User: The target is a DUF2789 family protein from Acinetobacter: MQNVQITLETLFQTLGLASDEKDMDLFVDNHQLDASVKLENAPFWNDEQRQILANYKSTNEEWVIIIDLLDELLHGE
The starting binder is a nanobody: QLQLVESGGGLVQAGGSMRLSCAASRNFDFLVVGWHRQAPGKQRELVAKILLGFTYYADSVKGRFTISRDNTKNTVYLQMNSLKVEDTAVYYCAAKEVGDSWGYWGQGTQVTVSS

Backbone model:
Amino acid sequence: MQNVQITLETLFQTLGLASDEKDMDLFVDNHQLDASVKLENAPFWNDEQRQILANYKSTNEEWVIIIDLLDELLHGE
Amino acid sequence: QLQLVESGGGLVQAGGSMRLSCAASRNFDFLVVGWHRQAPGKQRELVAKILLGFTYYADSVKGRFTISRDNTKNTVYLQMNSLKVEDTAVYYCAAKEVGDSWGYWGQGTQVTVSS
């Protein structure tokens, strides 16, 4: 049985994104969202990515924490 | 429950540098920490924030200001370089839980940039 440590890196990997620290920094810098745009509604997600984010937020408490972290990082202001 | 104390402000000439410190009364490594400023007659604005090594900067300070954290001292810093008269403001340290509004505020430290 594998133990999955839920982290920001794991979320990036699940979304099919490059996930080392430098890649995550660049993603955050380049994908800042207007305050009115919820993370799950951001225009740069494809349909599969959007569905992954919605499913995790609705069904898994531990993923909610990591998704909220990403949402915070993408809303700088 | 969490107290934030700013220090390091004062008078500096344009083009100069200054470093602000925000000391916390307890560990705040997993909180969002930000520096805000309020110039006379202006609304308070976020200048920079840090969360787990990720940083954000307002466009007006990008490339001139650097936010950093020393976890061993429960302290966040704002290094301000190439200061301009328009950087004159009261600078406030603030902290919050991820996803929340800014709920913890220091009392502020005055930064005055003279030409």
Where do they meet?

Model: On a mostly helical, acidic surface with a hydrophobic patch formed by target Leu8, Met24, Val28, Leu69 and Leu73. The nanobody's CDR2 covers the patch, while all three CDRs reach target Glu72. Numbering is sequential along each chain, not an antibody scheme. All structures and binding effects here are computed estimates awaiting experimental confirmation. Each round edits the template, meaning the best binder so far.

User: Lys49 in CDR2 forms a salt bridge with target Glu72 and hydrogen bonds to the target backbone at Glu72, His75 and Gly76. Is predicted binding preserved, improved or reduced following Lys49Ile?

Model: Greatly reduced, so the template stays. No reliable pose emerges, plausibly because isoleucine can supply neither the charge nor the hydrogen bonds.

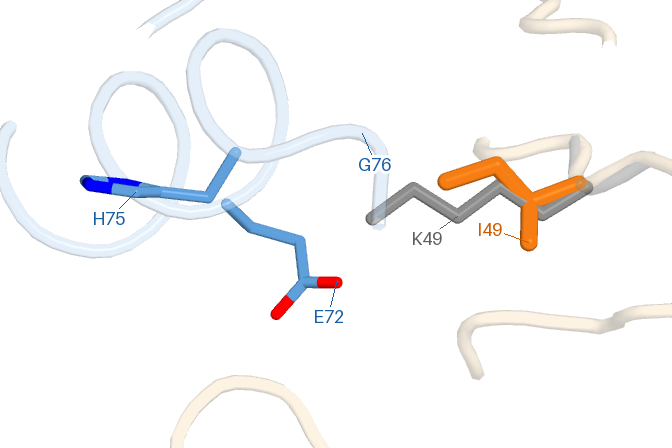
Lys49Ile laid onto the earlier pose beside target Glu72, His75 and Gly76, with the old side chain gray, the new orange and target residues blue. Each close-up shows one of several predicted models, with close polar atoms joined by dashes; the text counts only contacts that most of the models share.

User: In CDR3, Val98 rests against target Asp68, and the Gly99 backbone hydrogen-bonds to target Glu72. Is Val98Thr + Gly99Ser an improvement or a regression?

Model: A predicted regression. Ser99 keeps the backbone bond, while Thr98 shifts from target Asp68 to Glu72. That shift may hurt, but neither edit is isolated.

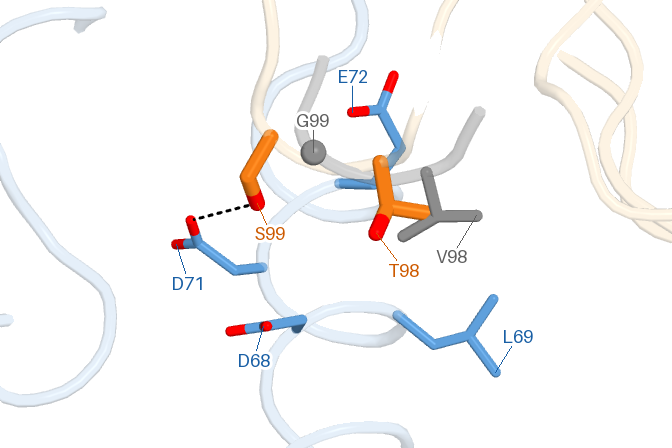
Val98Thr + Gly99Ser with target Asp68, Leu69, Asp71 and Glu72.

User: Gly53 in CDR2 has no consistent contact. Would you expect Gly53His to loosen the binder's hold?

Model: No, it tightens the predicted hold and enters the template. His53 lies against target Glu21 and hydrogen-bonds to Asp25, apparently outweighing a lost contact between binder Phe54 and target Met24.

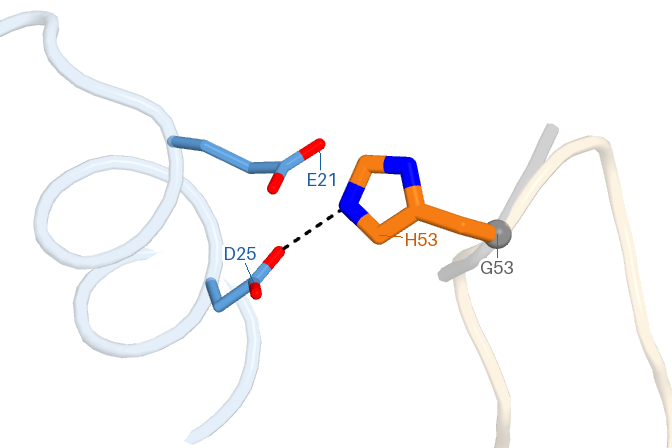
Gly53His with target Glu21 and Asp25.

User: Binder Val98 now touches target Asp68 and Leu69. Any binding benefit from Val98Lys?

Model: None. It's a large predicted liability. Lys98 touches target Asp68, Leu69 and Glu72 but forms no salt bridge, so it may be partly burying a charge without compensation.

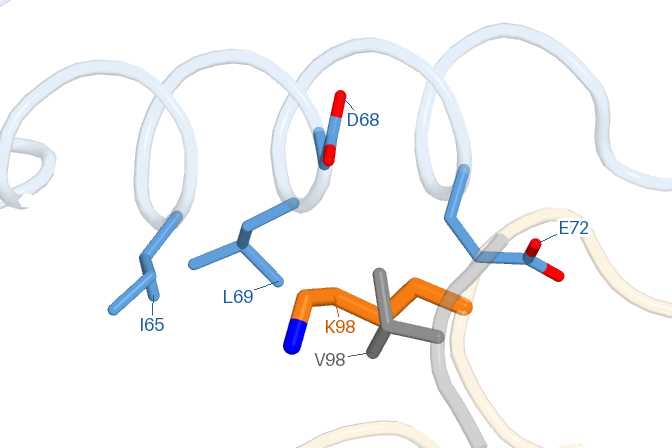
Val98Lys with target Ile65, Asp68, Leu69 and Glu72.

User: Val32 in CDR1 sits against target Glu72. Does Val32Lys preserve, improve or reduce predicted binding?

Model: It reduces it. Lys32 gains a salt bridge to target Glu72, but binder Lys49 loses its own, along with its bond to target His75 and packing against Gly76. The lysines may compete, and added hydrophobic contacts from binder Phe30 and Leu52 don't compensate.

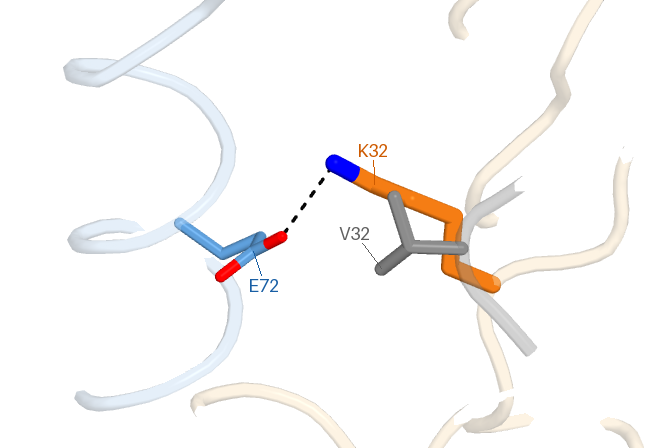
Val32Lys with target Glu72.

User: In the template, Lys49 still holds target Glu72, His75 and Gly76. Is Lys49Tyr an improvement or a regression?

Model: A large predicted regression. Tyr49 only grazes target Gly76, and binder Tyr56 loses contact with that residue too. Like isoleucine, tyrosine probably cannot replace the charged amine.

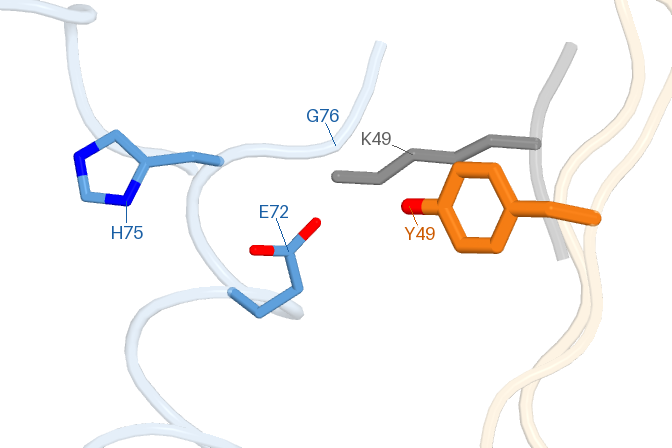
Lys49Tyr with target Glu72, His75 and Gly76.

User: Binder Val32 touches target Glu72, and His53 meets target Glu21 and Asp25. Would you expect Val32Glu + His53Lys to loosen the hold?

Model: Yes, the predicted hold loosens sharply, leaving no dependable pose. Repulsion between binder Glu32 and target Glu72 is plausible, though losing the histidine could also matter.

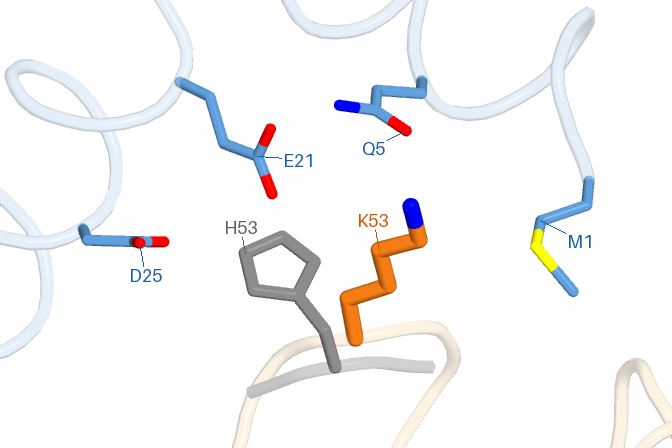
His53Lys with target Met1, Gln5, Glu21 and Asp25.

User: Phe54 in CDR2 nestles among target Leu8, Asp25, Val28 and Leu73. Any benefit from Phe54Trp?

Model: None. It's a predicted liability. Trp54 retains only the two leucine contacts, suggesting that the larger ring fits this patch less well.

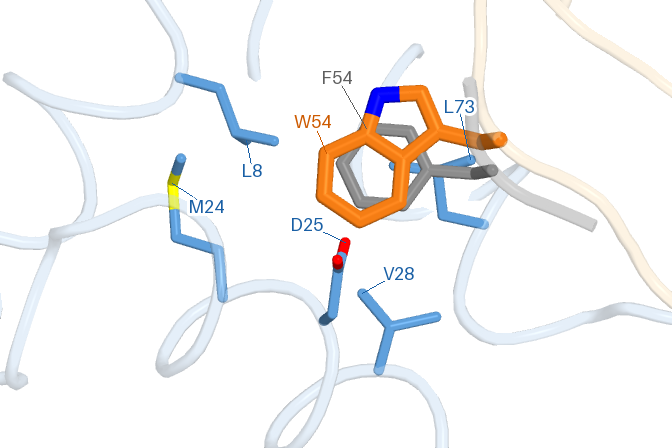
Phe54Trp with target Leu8, Met24, Asp25, Val28 and Leu73.

User: In CDR2, His53 engages target Glu21 and Asp25, while Tyr56 lies along the target loop at Gly76 and Glu77. How does predicted binding fare after His53Thr + Tyr56Leu?

Model: It is reduced. Leu56 reaches target Val28 and Leu73, but Thr53 merely brushes target Glu21 and lacks the Asp25 bond. That loss may outweigh the new packing, although the edits aren't separated.

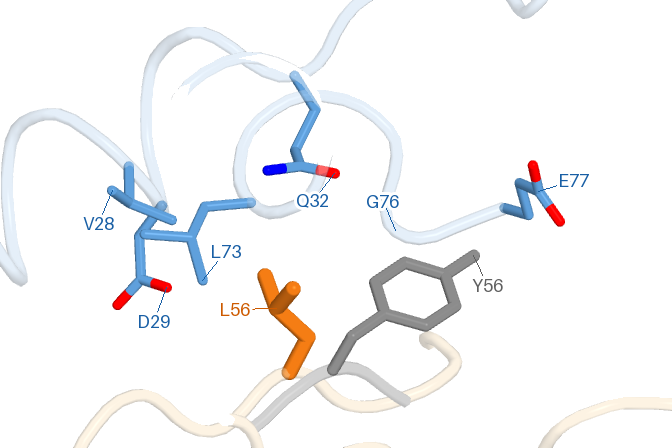
Tyr56Leu with target Val28, Leu73, Gly76 and Glu77.

User: Binder Tyr56 remains on that loop, and Gly99 offers just its backbone bond to target Glu72. Is Tyr56Phe + Gly99Leu an improvement or a regression?

Model: A predicted improvement, and both edits join the template. Phe56 contacts target Val28, Leu73 and Gly76. Leu99 keeps the backbone bond and adds packing against target Asp68, Asp71 and Glu72, whose carbon atoms offer surface despite their charges. Better packing probably helps, but either edit could be responsible.

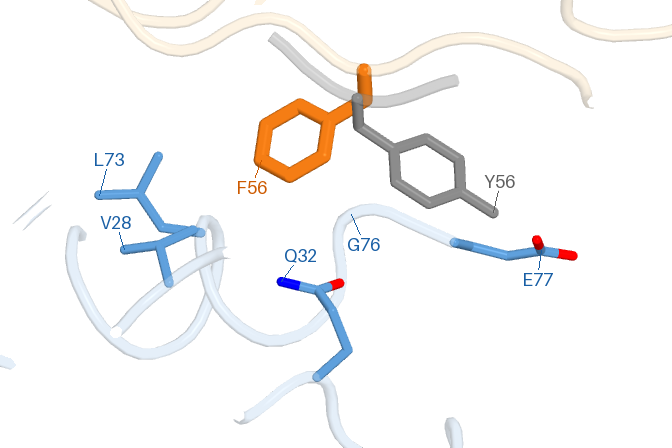
Tyr56Phe with target Val28, Gln32, Leu73, Gly76 and Glu77.

User: With binder His53 still meeting target Glu21 and Asp25, would you expect His53Tyr to loosen the hold?

Model: Yes, it is predicted to loosen. Tyr53 keeps contact with target Glu21 but misses the Asp25 hydrogen bond, so a ring alone seems insufficient.

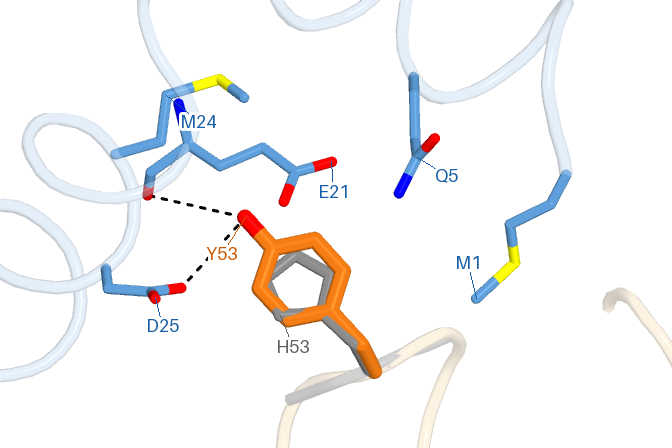
His53Tyr with target Glu21, Met24 and Asp25.

User: Phe28 in CDR1 has no lasting contact, and Val98 currently touches target Asp68 and Glu72. Any benefit from Phe28Thr + Val98Pro?

Model: Yes, a predicted benefit, and the template takes both. Pro98 adds target Leu69 to those contacts, although binder Lys49 loses its bond to target His75. Proline may steady CDR3. Thr28 makes no stable contact, but an indirect contribution can't be excluded.

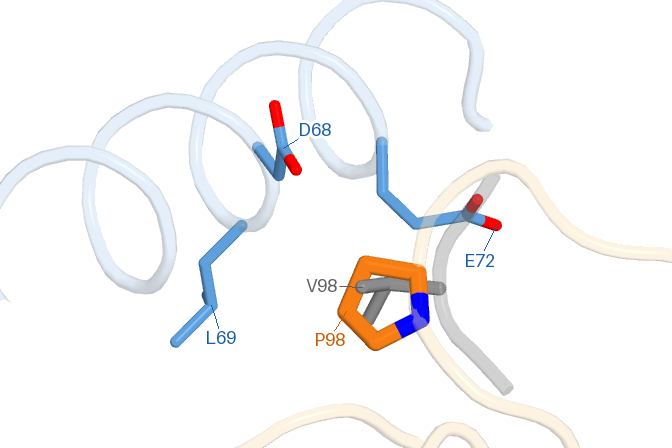
Val98Pro with target Asp68, Leu69 and Glu72.

User: Binder His53 keeps its contacts with target Glu21 and Asp25, while Ser101 in CDR3 has no regular partner. Is predicted binding preserved, improved or reduced following His53Gly + Ser101Asp?

Model: Greatly reduced. Neither new residue engages the target consistently. Losing the histidine probably hurts, and extra negative charge facing an acidic target may add to the cost.

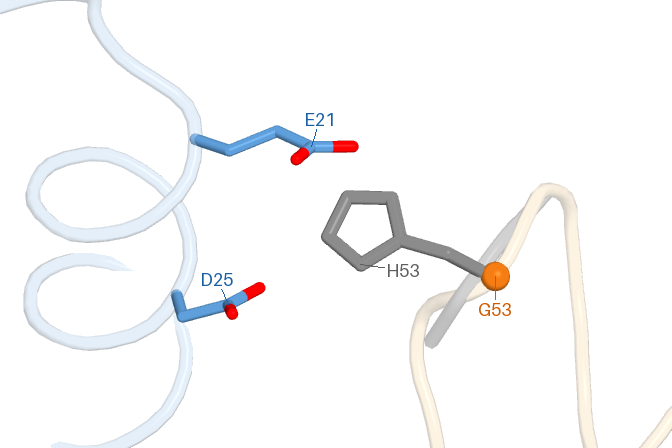
His53Gly with target Glu21 and Asp25.

User: Leu51 in CDR2 presses against target Leu69, Glu72 and Leu73, and His53 bonds to target Asp25. Is Leu51Lys + His53Gln an improvement or a regression?

Model: A large predicted regression. Lys51 gains a salt bridge to target Glu72 and a bond to the Glu77 backbone, but leaves Leu69. Gln53 only skims the target. Binder Phe30 and Leu52 gain packing, yet Val32 loses its contact and Lys49 its salt bridge. As with Val32Lys, lysine competition is plausible, though the glutamine may share the blame.

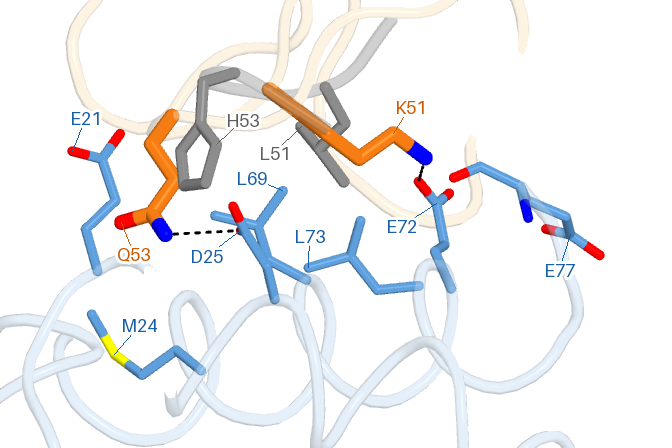
Leu51Lys + His53Gln with target Glu21, Asp25, Leu69, Glu72, Leu73 and Glu77.

User: Binder Phe54 now covers target Leu8, Met24, Val28 and Leu73. Would you expect Phe54Pro to loosen the hold?

Model: Yes, the predicted hold weakens severely, with no trustworthy pose. Proline probably leaves the hydrophobic patch uncovered and may distort CDR2.

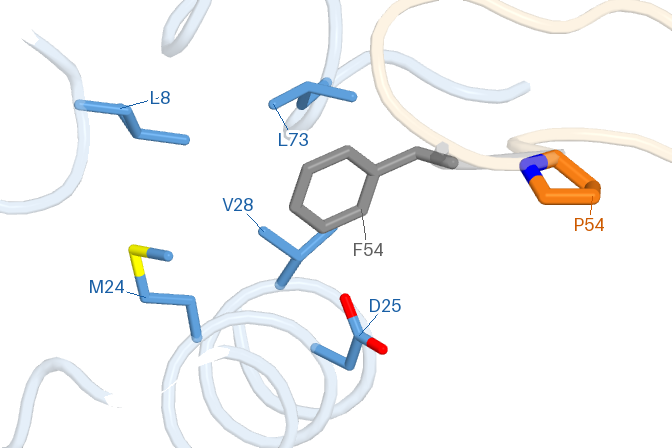
Phe54Pro with target Leu8, Met24, Asp25, Val28 and Leu73.

User: In CDR1, Phe30 touches target Leu69, while Leu31 has no persistent contact. Any benefit from Phe30Leu + Leu31Met?

Model: No clear benefit or harm is predicted, so the template stays. Leu30 brushes target Ile65 and Leu69, and Met31 finds no steady partner, suggesting that this edge tolerates hydrophobic swaps.

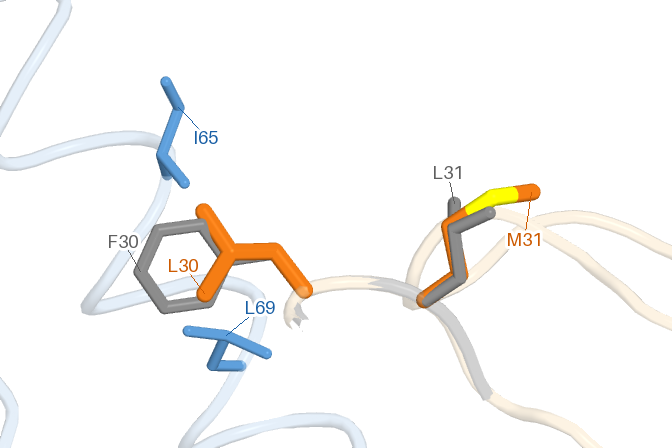
Phe30Leu + Leu31Met with target Ile65 and Leu69.

User: Which design comes out best overall?

Model: The one carrying Phe28Thr + Gly53His + Tyr56Phe + Val98Pro + Gly99Leu. It is predicted to bind far better than the start, with a confidently modelled interface.
Its sequence is: QLQLVESGGGLVQAGGSMRLSCAASRNTDFLVVGWHRQAPGKQRELVAKILLHFTFYADSVKGRFTISRDNTKNTVYLQMNSLKVEDTAVYYCAAKEPLDSWGYWGQGTQVTVSS

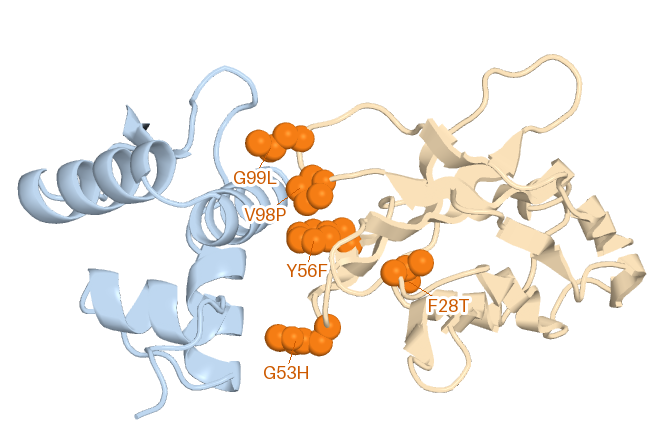
The whole final complex, target pale blue and binder pale orange, with side chains that differ from the start as orange spheres.

User: What does this target want from a binder?

Model: The predictions favor hydrophobic coverage with a few precisely placed polar groups. Binder Leu51, Leu52, Phe54 and Phe56 cover the hydrophobic patch, and position 54 prefers phenylalanine to tryptophan or proline. Binder Lys49 and Lys96 form salt bridges with target Glu72, though Lys96 is never edited. Binder His53 supplies the hydrogen bond to target Asp25 that no alternative tried is seen to make. In CDR3, nonpolar Pro98 and Leu99 suit the target helix from Asp68 to Glu72, although each arrives with another edit.

The predictions argue against replacing binder Lys49, His53 or Phe54, and against adding positive charge simply because the target is acidic. Every variant with a new lysine, at binder position 32, 51, 53 or 98, fares worse. A new salt bridge appears to be a poor trade when it displaces the one Lys49 already makes.